Client: A phenylalanine sits in a loop of my target, a Cupin type-2 domain-containing protein, at a site that also includes a tryptophan and an acidic tail. My starting design is a 92-residue minibinder.

Target: MNSTSPSNGVVSGADIRIGTGGSRRFVGAEHGAEVSYFFVENQPGEGPGLHWHPYPETWVVIEGIASIAVGEETFVAGAGDTATGPAFIPHRFTNVGDGVLRIIGIHASATIIQTFLDED

Starting binder: DERDEDEDEERDEALRELDRIERRLRRFGRRPEARDHVRKHLDYIRHLRKIARDDSREARDQFRRMLVALGRMLRAFDRKMRRKGLPSFFAQ

The predicted pose of the binder on its target:
């Protein structure tokens, strides 16, 4: 079976894009890596629903301002800031700025396992 | 130490409550519409029980945080099931 994975170990952002926007999903197991991530672009007011993972997650804000809820706590993070969420604790974030939010959510797992609390 | 004994009693009470919740989840999960969602909650409880076996301060704090989260998850689960036309999980 022929793979379209990039040579030299580079994974094209276009190959991991979610939908037609700028968000990307990287599954480490598909590329010989031990971590996975989402690169997320959110317009003001956007953000994922509340969810949890059986492993911790680290968020790095690249651009914009996020309100990040982890368990019972909520905090604000801007460009250059890093936040963490422990395993099993529900979390979400929302773009609370006036422009685009660009944030990387790094999963401490080669596979992505998500449980959304409002999923049908 | 009295504080350790109080914390052990609190954990034991929480574990008994988890037993009750788990039994209710298994009964509720006999409904095909709820089966997968119930399985997810039972899996979370399994992890809760695993953490409970670790006596470290870090594990005890994690256990408490997960218990709070379970309460929120069950309330969200109840709302979702009622939207599907099922009876309230808490009114069993």
């Amino acid at each position: 079976m022929n793979s379209t994975s990039p040579s030299n170990g580079v994974v094209s952002g276009a190959d991991i894009r979610i939908g037609t926007g700028g968000s990307r999903r990287f599954v480490g197991a598909e590329h010989g890596a031990e971590v996975s991530y989402f690169f997320v672009e959110n317009q003001p007011g956007e953000g994922p629903g509340l969810h949890w993972h059986p492993y911790p997650e680290t968020w790095v804000v690249i651009e914009g301002i996020a309100s990040i809820a982890v368990g019972e706590e909520t905090f604000v993070a801007g460009a250059g800031d890093t936040a963490t969420g422990p395993a099993f604790i529900p979390h979400r974030f929302t773009n609370v700025g006036d422009g685009v939010l660009r944030i990387i959510g790094i999963h401490a797992s080669a596979t992505i396992i998500q449980t959304f609390l409002d999923e049908d | 130490d009295e504080r350790d004994e109080d914390e052990d009693e609190e954990r034991d009470e929480a574990l008994r409550e988890l037993d009750r919740i788990e039994r209710r989840l298994r009964r509720f999960g006999r409904r095909p519409e709820a089966r997968d969602h119930v399985r997810k909650h039972l899996d979370y409880i399994r992890h809760l029980r695993k953490i409970a076996r670790d006596d470290s301060r870090e594990a005890r704090d994690q256990f408490r945080r997960m218990l709070v989260a379970l309460g929120r998850m069950l309330r969200a689960f109840d709302r979702k099931m009622r939207r599907k036309g099922l009876p309230s999980f808490f009114a069993q």

Consultant: Every structure and binding effect I describe comes from computation, and none from measurement.

Client: The first mutant of the binder has leucine in place of Tyr44 on helix 2 and threonine in place of Met73 on helix 3. Would that be expected to raise or lower binding?

Consultant: The start has no reliable placement on the target, so the old contacts are unknown. The edits most likely lower binding. The mutant cannot be placed either, so contacts offer no explanation.

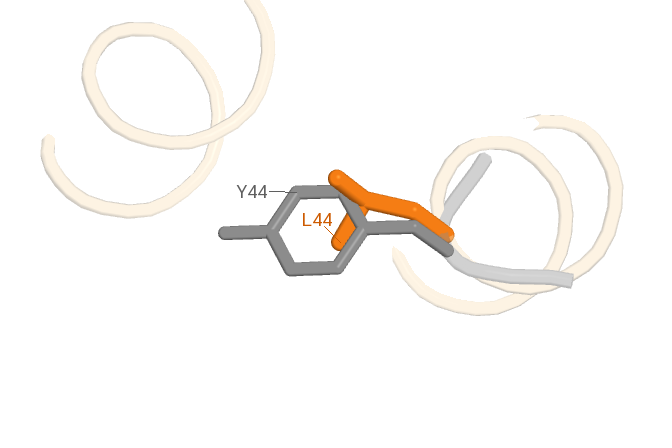
Leucine in place of Tyr44, with the old side chain gray and the new orange; target residues, blue in close-ups, are too distant to appear here. Each close-up shows one of several predicted models, with close polar atoms joined by dashes; some don't hold up in repeat predictions, and the text doesn't count them.

Client: Should I expect glutamate in place of Tyr44, with threonine in place of Lys80 on helix 3, to leave binding intact or change it?

Consultant: Expect a change for the worse. Again there is no dependable pose, and neither edit can be singled out.

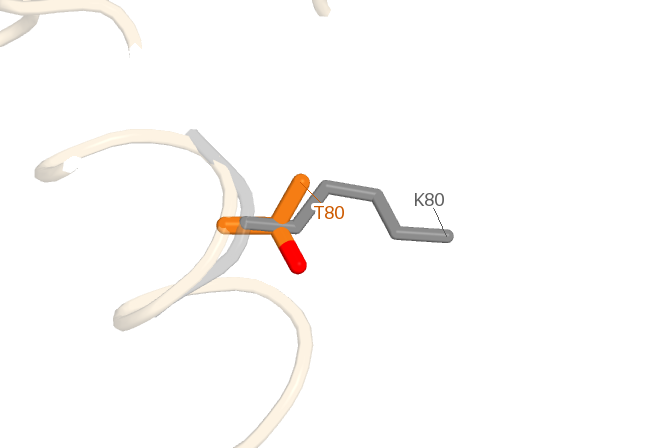
Threonine in place of Lys80, with no target residue near enough to draw.

Client: Rank leucine in place of Tyr44, plus valine in place of Ala76 on helix 3, against the start.

Consultant: The start is predicted to bind more strongly. The mutant's position is too uncertain to show why.

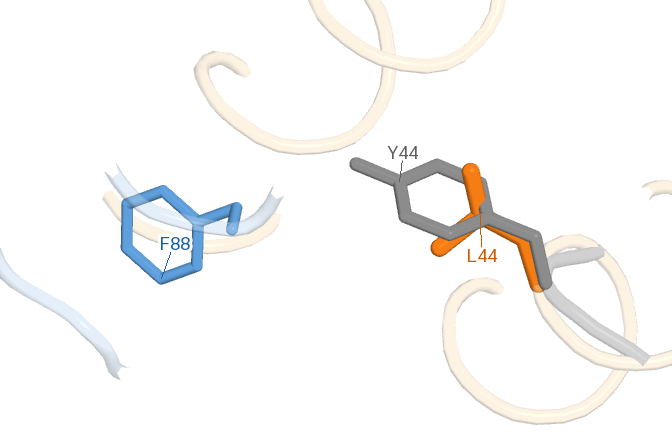
Leucine in place of Tyr44, with target Phe88.

Client: Would ordering proline in place of Met66, on helix 3, give me a better binder?

Consultant: No, a worse one is predicted, so the start remains the incumbent. There are no trustworthy contacts to compare, though proline may disrupt the helix.

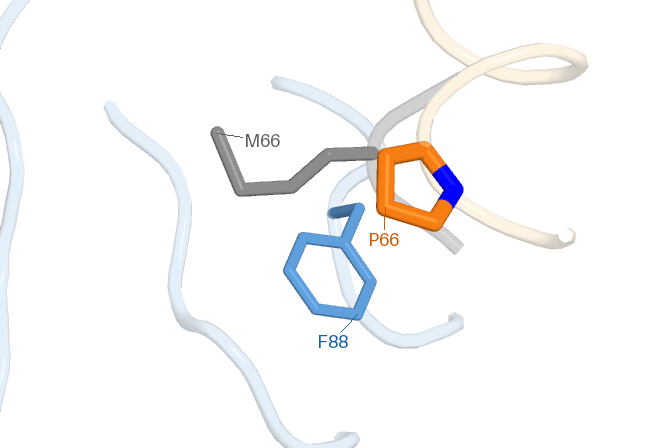
Proline in place of Met66, with target Phe88.

Client: Does predicted binding get worse or better with arginine in place of Ala76?

Consultant: Far better, most likely, and this becomes the incumbent. The binder now has a defined pose, with its Arg76 lying against target Leu50 and forming a salt bridge to target Asp118. Arginine's long stem and positive tip plausibly anchor the acidic tail as neither alanine nor valine can.

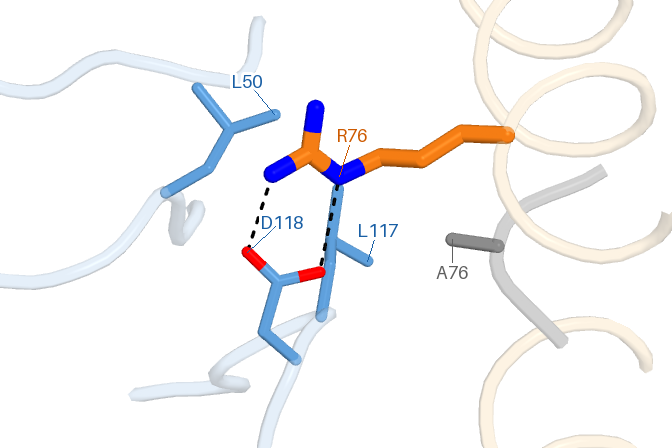
Arginine in place of Ala76, with target Leu50, Leu117 and Asp118.

Client: Does threonine in place of Asp43 on helix 2, with valine in place of Met66, make the modelled binder stickier?

Consultant: Asp43 only grazes target Trp52, while Met66 rests on target Phe88. The mutant is predicted to be about equally sticky, so the incumbent stays. Both new residues keep those contacts, suggesting that a smaller hydrophobic side chain can serve at 66.

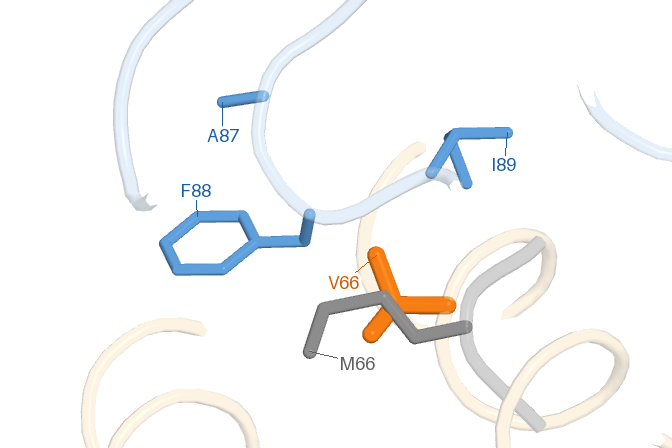
Valine in place of Met66, with target Ala87, Phe88 and Ile89.

Client: Would glutamine in place of Lys40, on helix 2, be expected to raise or lower binding?

Consultant: Lys40 lies against target Thr115 and hydrogen-bonds to the backbone of target Phe116 and Glu119. The edit sharply lowers predicted binding, and the pose becomes uncertain. Glutamine is shorter and neutral, so it probably cannot hold the tail's backbone as lysine's charged amine does.

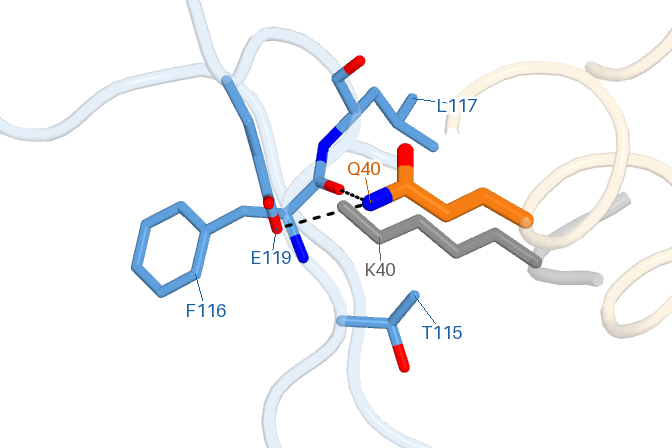
Glutamine in place of Lys40, with target Thr115, Phe116, Leu117 and Glu119.

Client: Should I expect valine in place of Arg65 and phenylalanine in place of Met73, both on helix 3, to leave binding intact?

Consultant: Arg65 brushes target Ile89, and Met73 nestles against target Pro90 and Leu117. Expect a large change for the worse, with no settled pose. A rigid ring may fit badly where methionine bends, but the valine could also contribute.

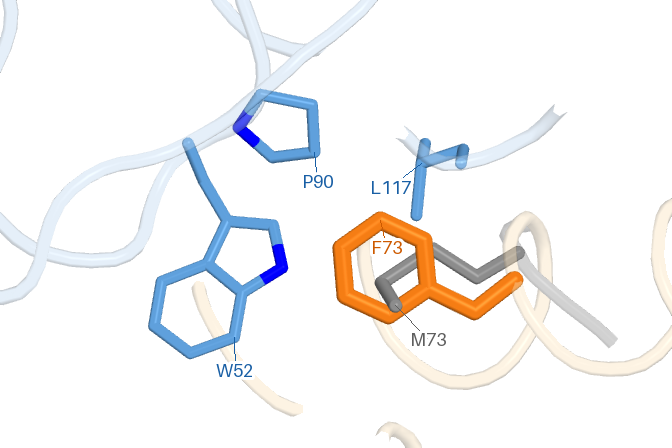
Phenylalanine in place of Met73, with target Trp52, Pro90 and Leu117.

Client: Pair phenylalanine in place of Met73 with glutamate in place of Asp36, on helix 2. How does that rank against the incumbent?

Consultant: Asp36 just reaches target Asp120, and Met73 sits as before. The incumbent is predicted to bind far more strongly, and the mutant has no clear placement. Suspicion falls on the shared phenylalanine, although neither mutant isolates it.

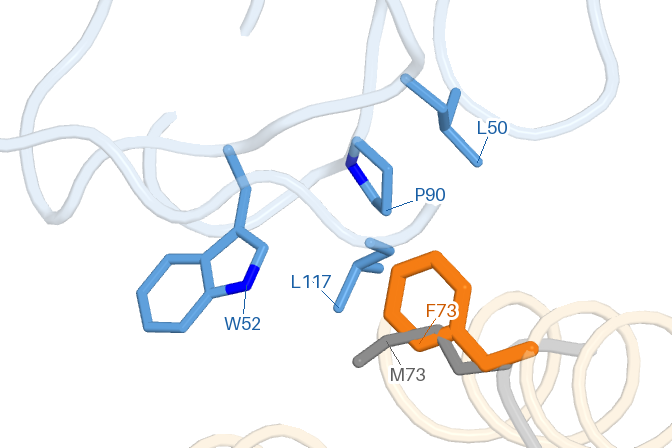
Phenylalanine in place of Met73, with target Leu50, Trp52, Pro90 and Leu117.

Client: Would ordering methionine in place of Tyr44 give me a better binder?

Consultant: In the incumbent, Tyr44 presses against target Trp52 and Phe88 and hydrogen-bonds to the latter's backbone. The prediction is a much worse binder, without a reliable pose. Methionine has neither ring nor hydroxyl, so hydrophobicity alone seems insufficient here.

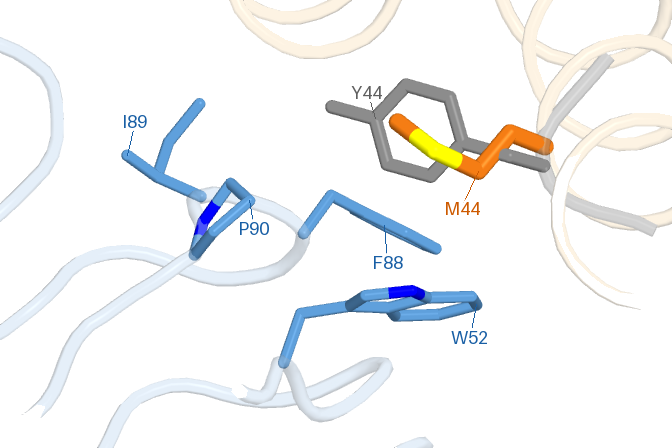
Methionine in place of Tyr44, with target Trp52, Phe88, Ile89 and Pro90.

Client: Does predicted binding get worse or better with phenylalanine in place of Lys40 and serine in place of Lys80?

Consultant: Lys40 holds the target's tail, while Lys80 touches target Asp118 and hydrogen-bonds to its backbone. Predicted binding gets far worse, and no firm pose emerges. Removing both positive charges probably releases the acidic tail, though their shares cannot be separated.

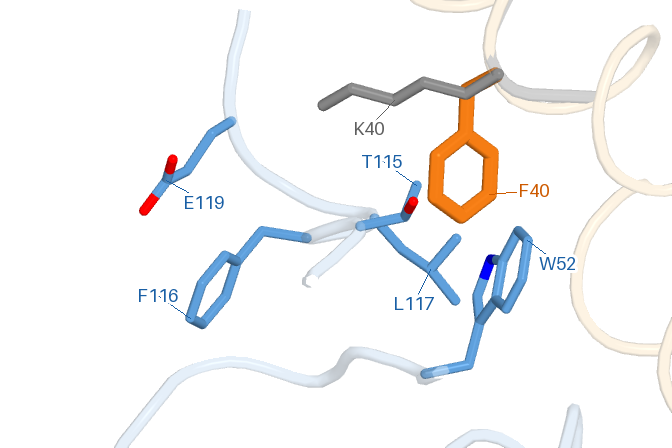
Phenylalanine in place of Lys40, with target Trp52, Thr115, Phe116 and Glu119.

Client: Do leucine in place of Gln62 and arginine in place of Val68, both on helix 3, make the modelled binder stickier?

Consultant: Gln62 hydrogen-bonds to the backbone of target Ala87, and Val68 hardly meets target Glu72. Yes, the mutant is predicted to be stickier, and both edits carry forward. Leu62 settles on target Ile89, while Arg68 lies along target Glu72 and forms a salt bridge with it. Binder Arg65 also closes onto Ile89, and binder Met73 loses target Pro90. The new hydrophobic contact, the charge pairing or both could explain the gain.

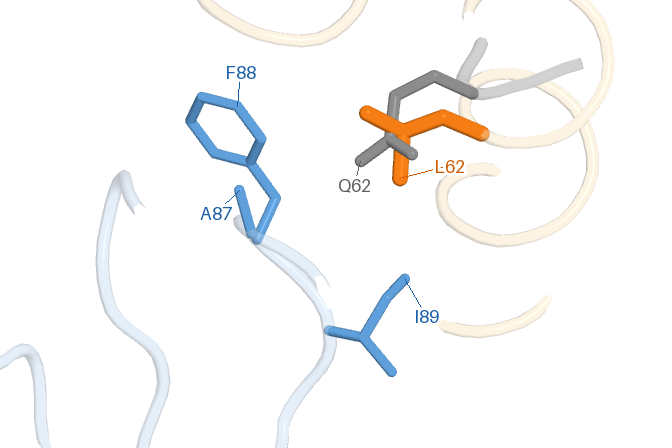
Leucine in place of Gln62, with target Ala87, Phe88 and Ile89.

Client: Would glutamine in place of His37 and methionine in place of Ile51, both on helix 2, be expected to raise or lower binding?

Consultant: His37 skims target Leu117 and Glu119, and Ile51 leans on target Phe88. The pair raises predicted binding, giving a new incumbent. Gln37 hydrogen-bonds to target Asp120 and the backbone of Leu117, while Met51 keeps the Phe88 contact. The added bonds to the tail are a plausible cause, but methionine may help too.

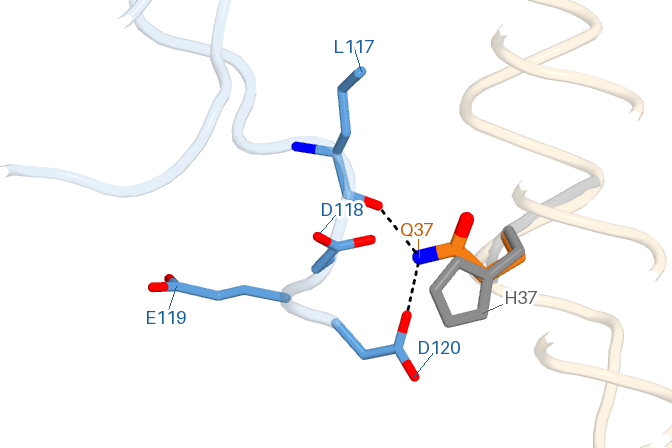
Glutamine in place of His37, with target Leu117, Asp118, Glu119 and Asp120.

Client: Should I expect histidine in place of Lys40 to leave binding intact or change it?

Consultant: Lys40 still meets target Thr115 and the backbone of Phe116 and Glu119. Expect a change much for the worse, with the placement unresolved. Histidine is short and mostly uncharged, so it probably cannot reproduce those bonds.

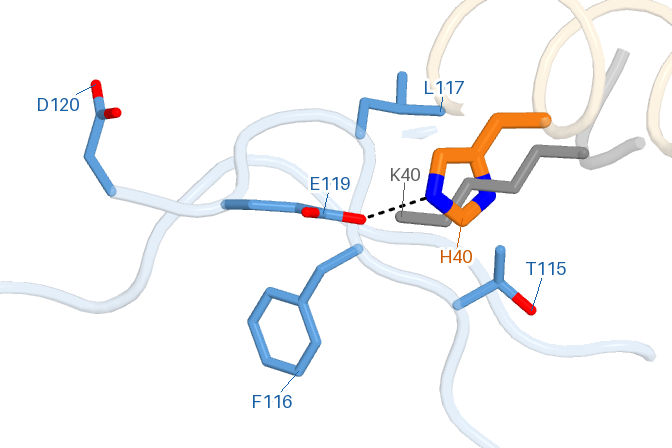
Histidine in place of Lys40, with target Thr115, Phe116, Glu119 and Asp120.

Client: Rank glycine in place of Met73 against the incumbent.

Consultant: Met73 now rests on target Leu117. The incumbent is predicted to be far stronger. Gly73 makes no lasting target contact, and binder Gln37 loses its hydrogen bond to target Asp120. Glycine likely leaves a gap beside the tail and may loosen the helix.

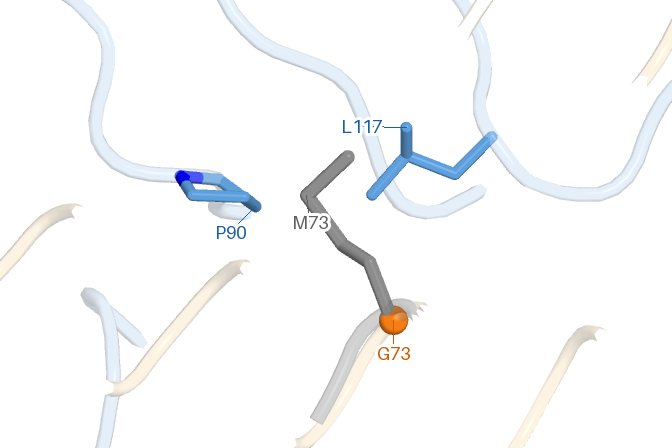
Glycine in place of Met73, with target Pro90 and Leu117.

Client: Would ordering tryptophan in place of Arg65, with asparagine in place of Lys80, give me a better binder?

Consultant: Arg65 lies across target Pro86 and Ile89, and Lys80 bonds to the backbone of target Asp118. No, a far worse binder is predicted. The binder shifts: its Trp65 meets target Leu50, Gly71, Glu72 and Pro90, while Asn80 has no stable partner. Binder Tyr44 and Met66 gain contact with target Pro90, and Met66 with Ile89. However, binder Gln37 loses its bonds to the tail, and Lys40 its bond to target Phe116. The extra packing apparently cannot make up for letting the tail go, whichever edit is responsible.

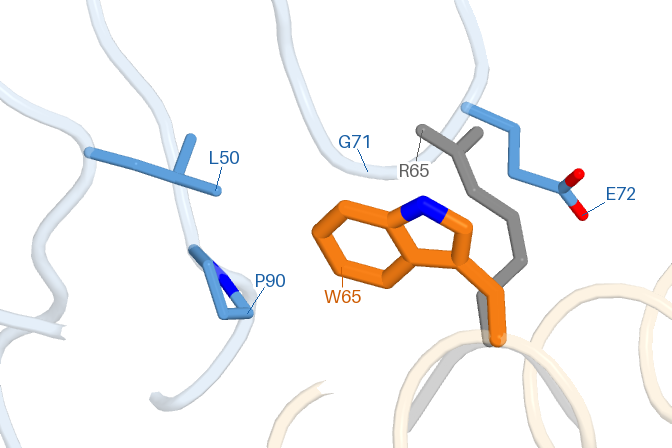
Tryptophan in place of Arg65, with target Leu50, Gly71, Glu72 and Pro90.

Client: Does predicted binding get worse or better with tyrosine in place of Lys40, the partner of target Thr115, Phe116 and Glu119?

Consultant: Far worse, most likely, and the pose is no longer dependable. Tyrosine can donate a hydrogen bond, but like glutamine, phenylalanine and histidine it lacks the flexible, charged reach this position seems to need.

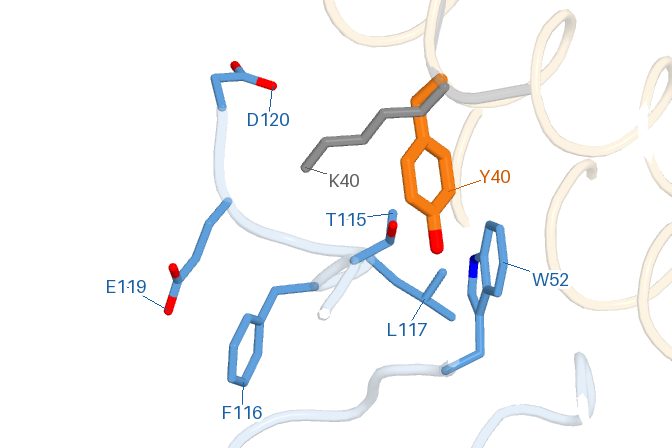
Tyrosine in place of Lys40, with target Trp52, Thr115, Phe116 and Glu119.

Client: Does glutamine in place of Met66, which sits against target Phe88, make the modelled binder stickier?

Consultant: No, it is predicted to be much less sticky, with no convincing placement. Glutamine is near methionine in size, and the smaller valine appears tolerated, so polarity beside that ring is the likely problem.

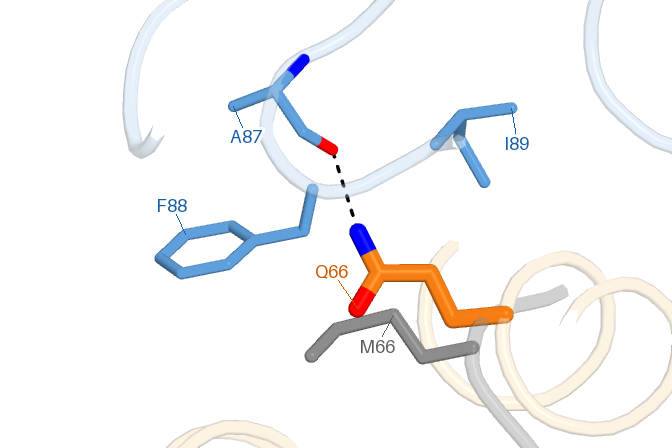
Glutamine in place of Met66, with target Ala87, Phe88 and Ile89.

Client: Which design comes out best overall?

Consultant: The incumbent carrying Gln37, Met51, Leu62, Arg68 and Arg76. It is predicted to bind far better than the start, with a confidently modelled interface.

Final binder: DERDEDEDEERDEALRELDRIERRLRRFGRRPEARDQVRKHLDYIRHLRKMARDDSREARDLFRRMLRALGRMLRRFDRKMRRKGLPSFFAQ

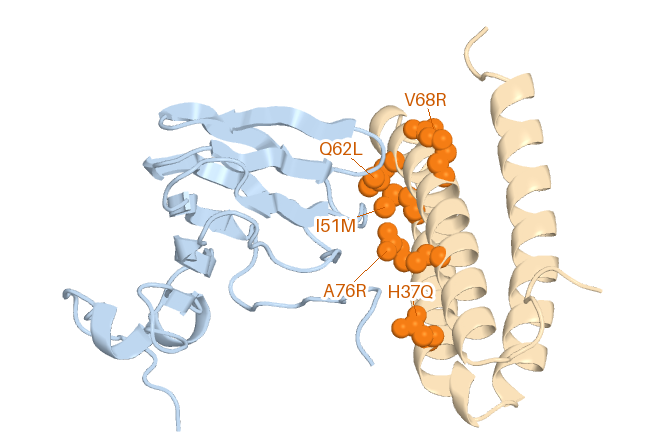
The whole final complex, with the target pale blue, the binder pale orange and side chains that differ from the start as orange spheres.

Client: What does this target want from a binder?

Consultant: The predictions favor positive charges and hydrogen-bond donors along the target's acidic tail. On the binder, that means Lys40 and Arg76, each supported by single edits, with Gln37 and Lys80 alongside and a flexible, hydrophobic Met73 against target Leu117.

Around target Trp52 and Phe88, they favor the ring and hydroxyl of binder Tyr44, accompanied by His47 and nonpolar side chains at 51 and 66. Binder Leu62, Arg65 and Ala69 cover the rest of the Phe88 loop, while binder Arg68 and Arg72 pair with target Glu72, though these contributions are not isolated.

They disfavor neutral or aromatic replacements at binder position 40, losing the tyrosine at 44, proline or glutamine at 66, and glycine or probably a bulky ring at 73. They also argue against gaining packing elsewhere at the cost of the hydrogen bonds to the tail.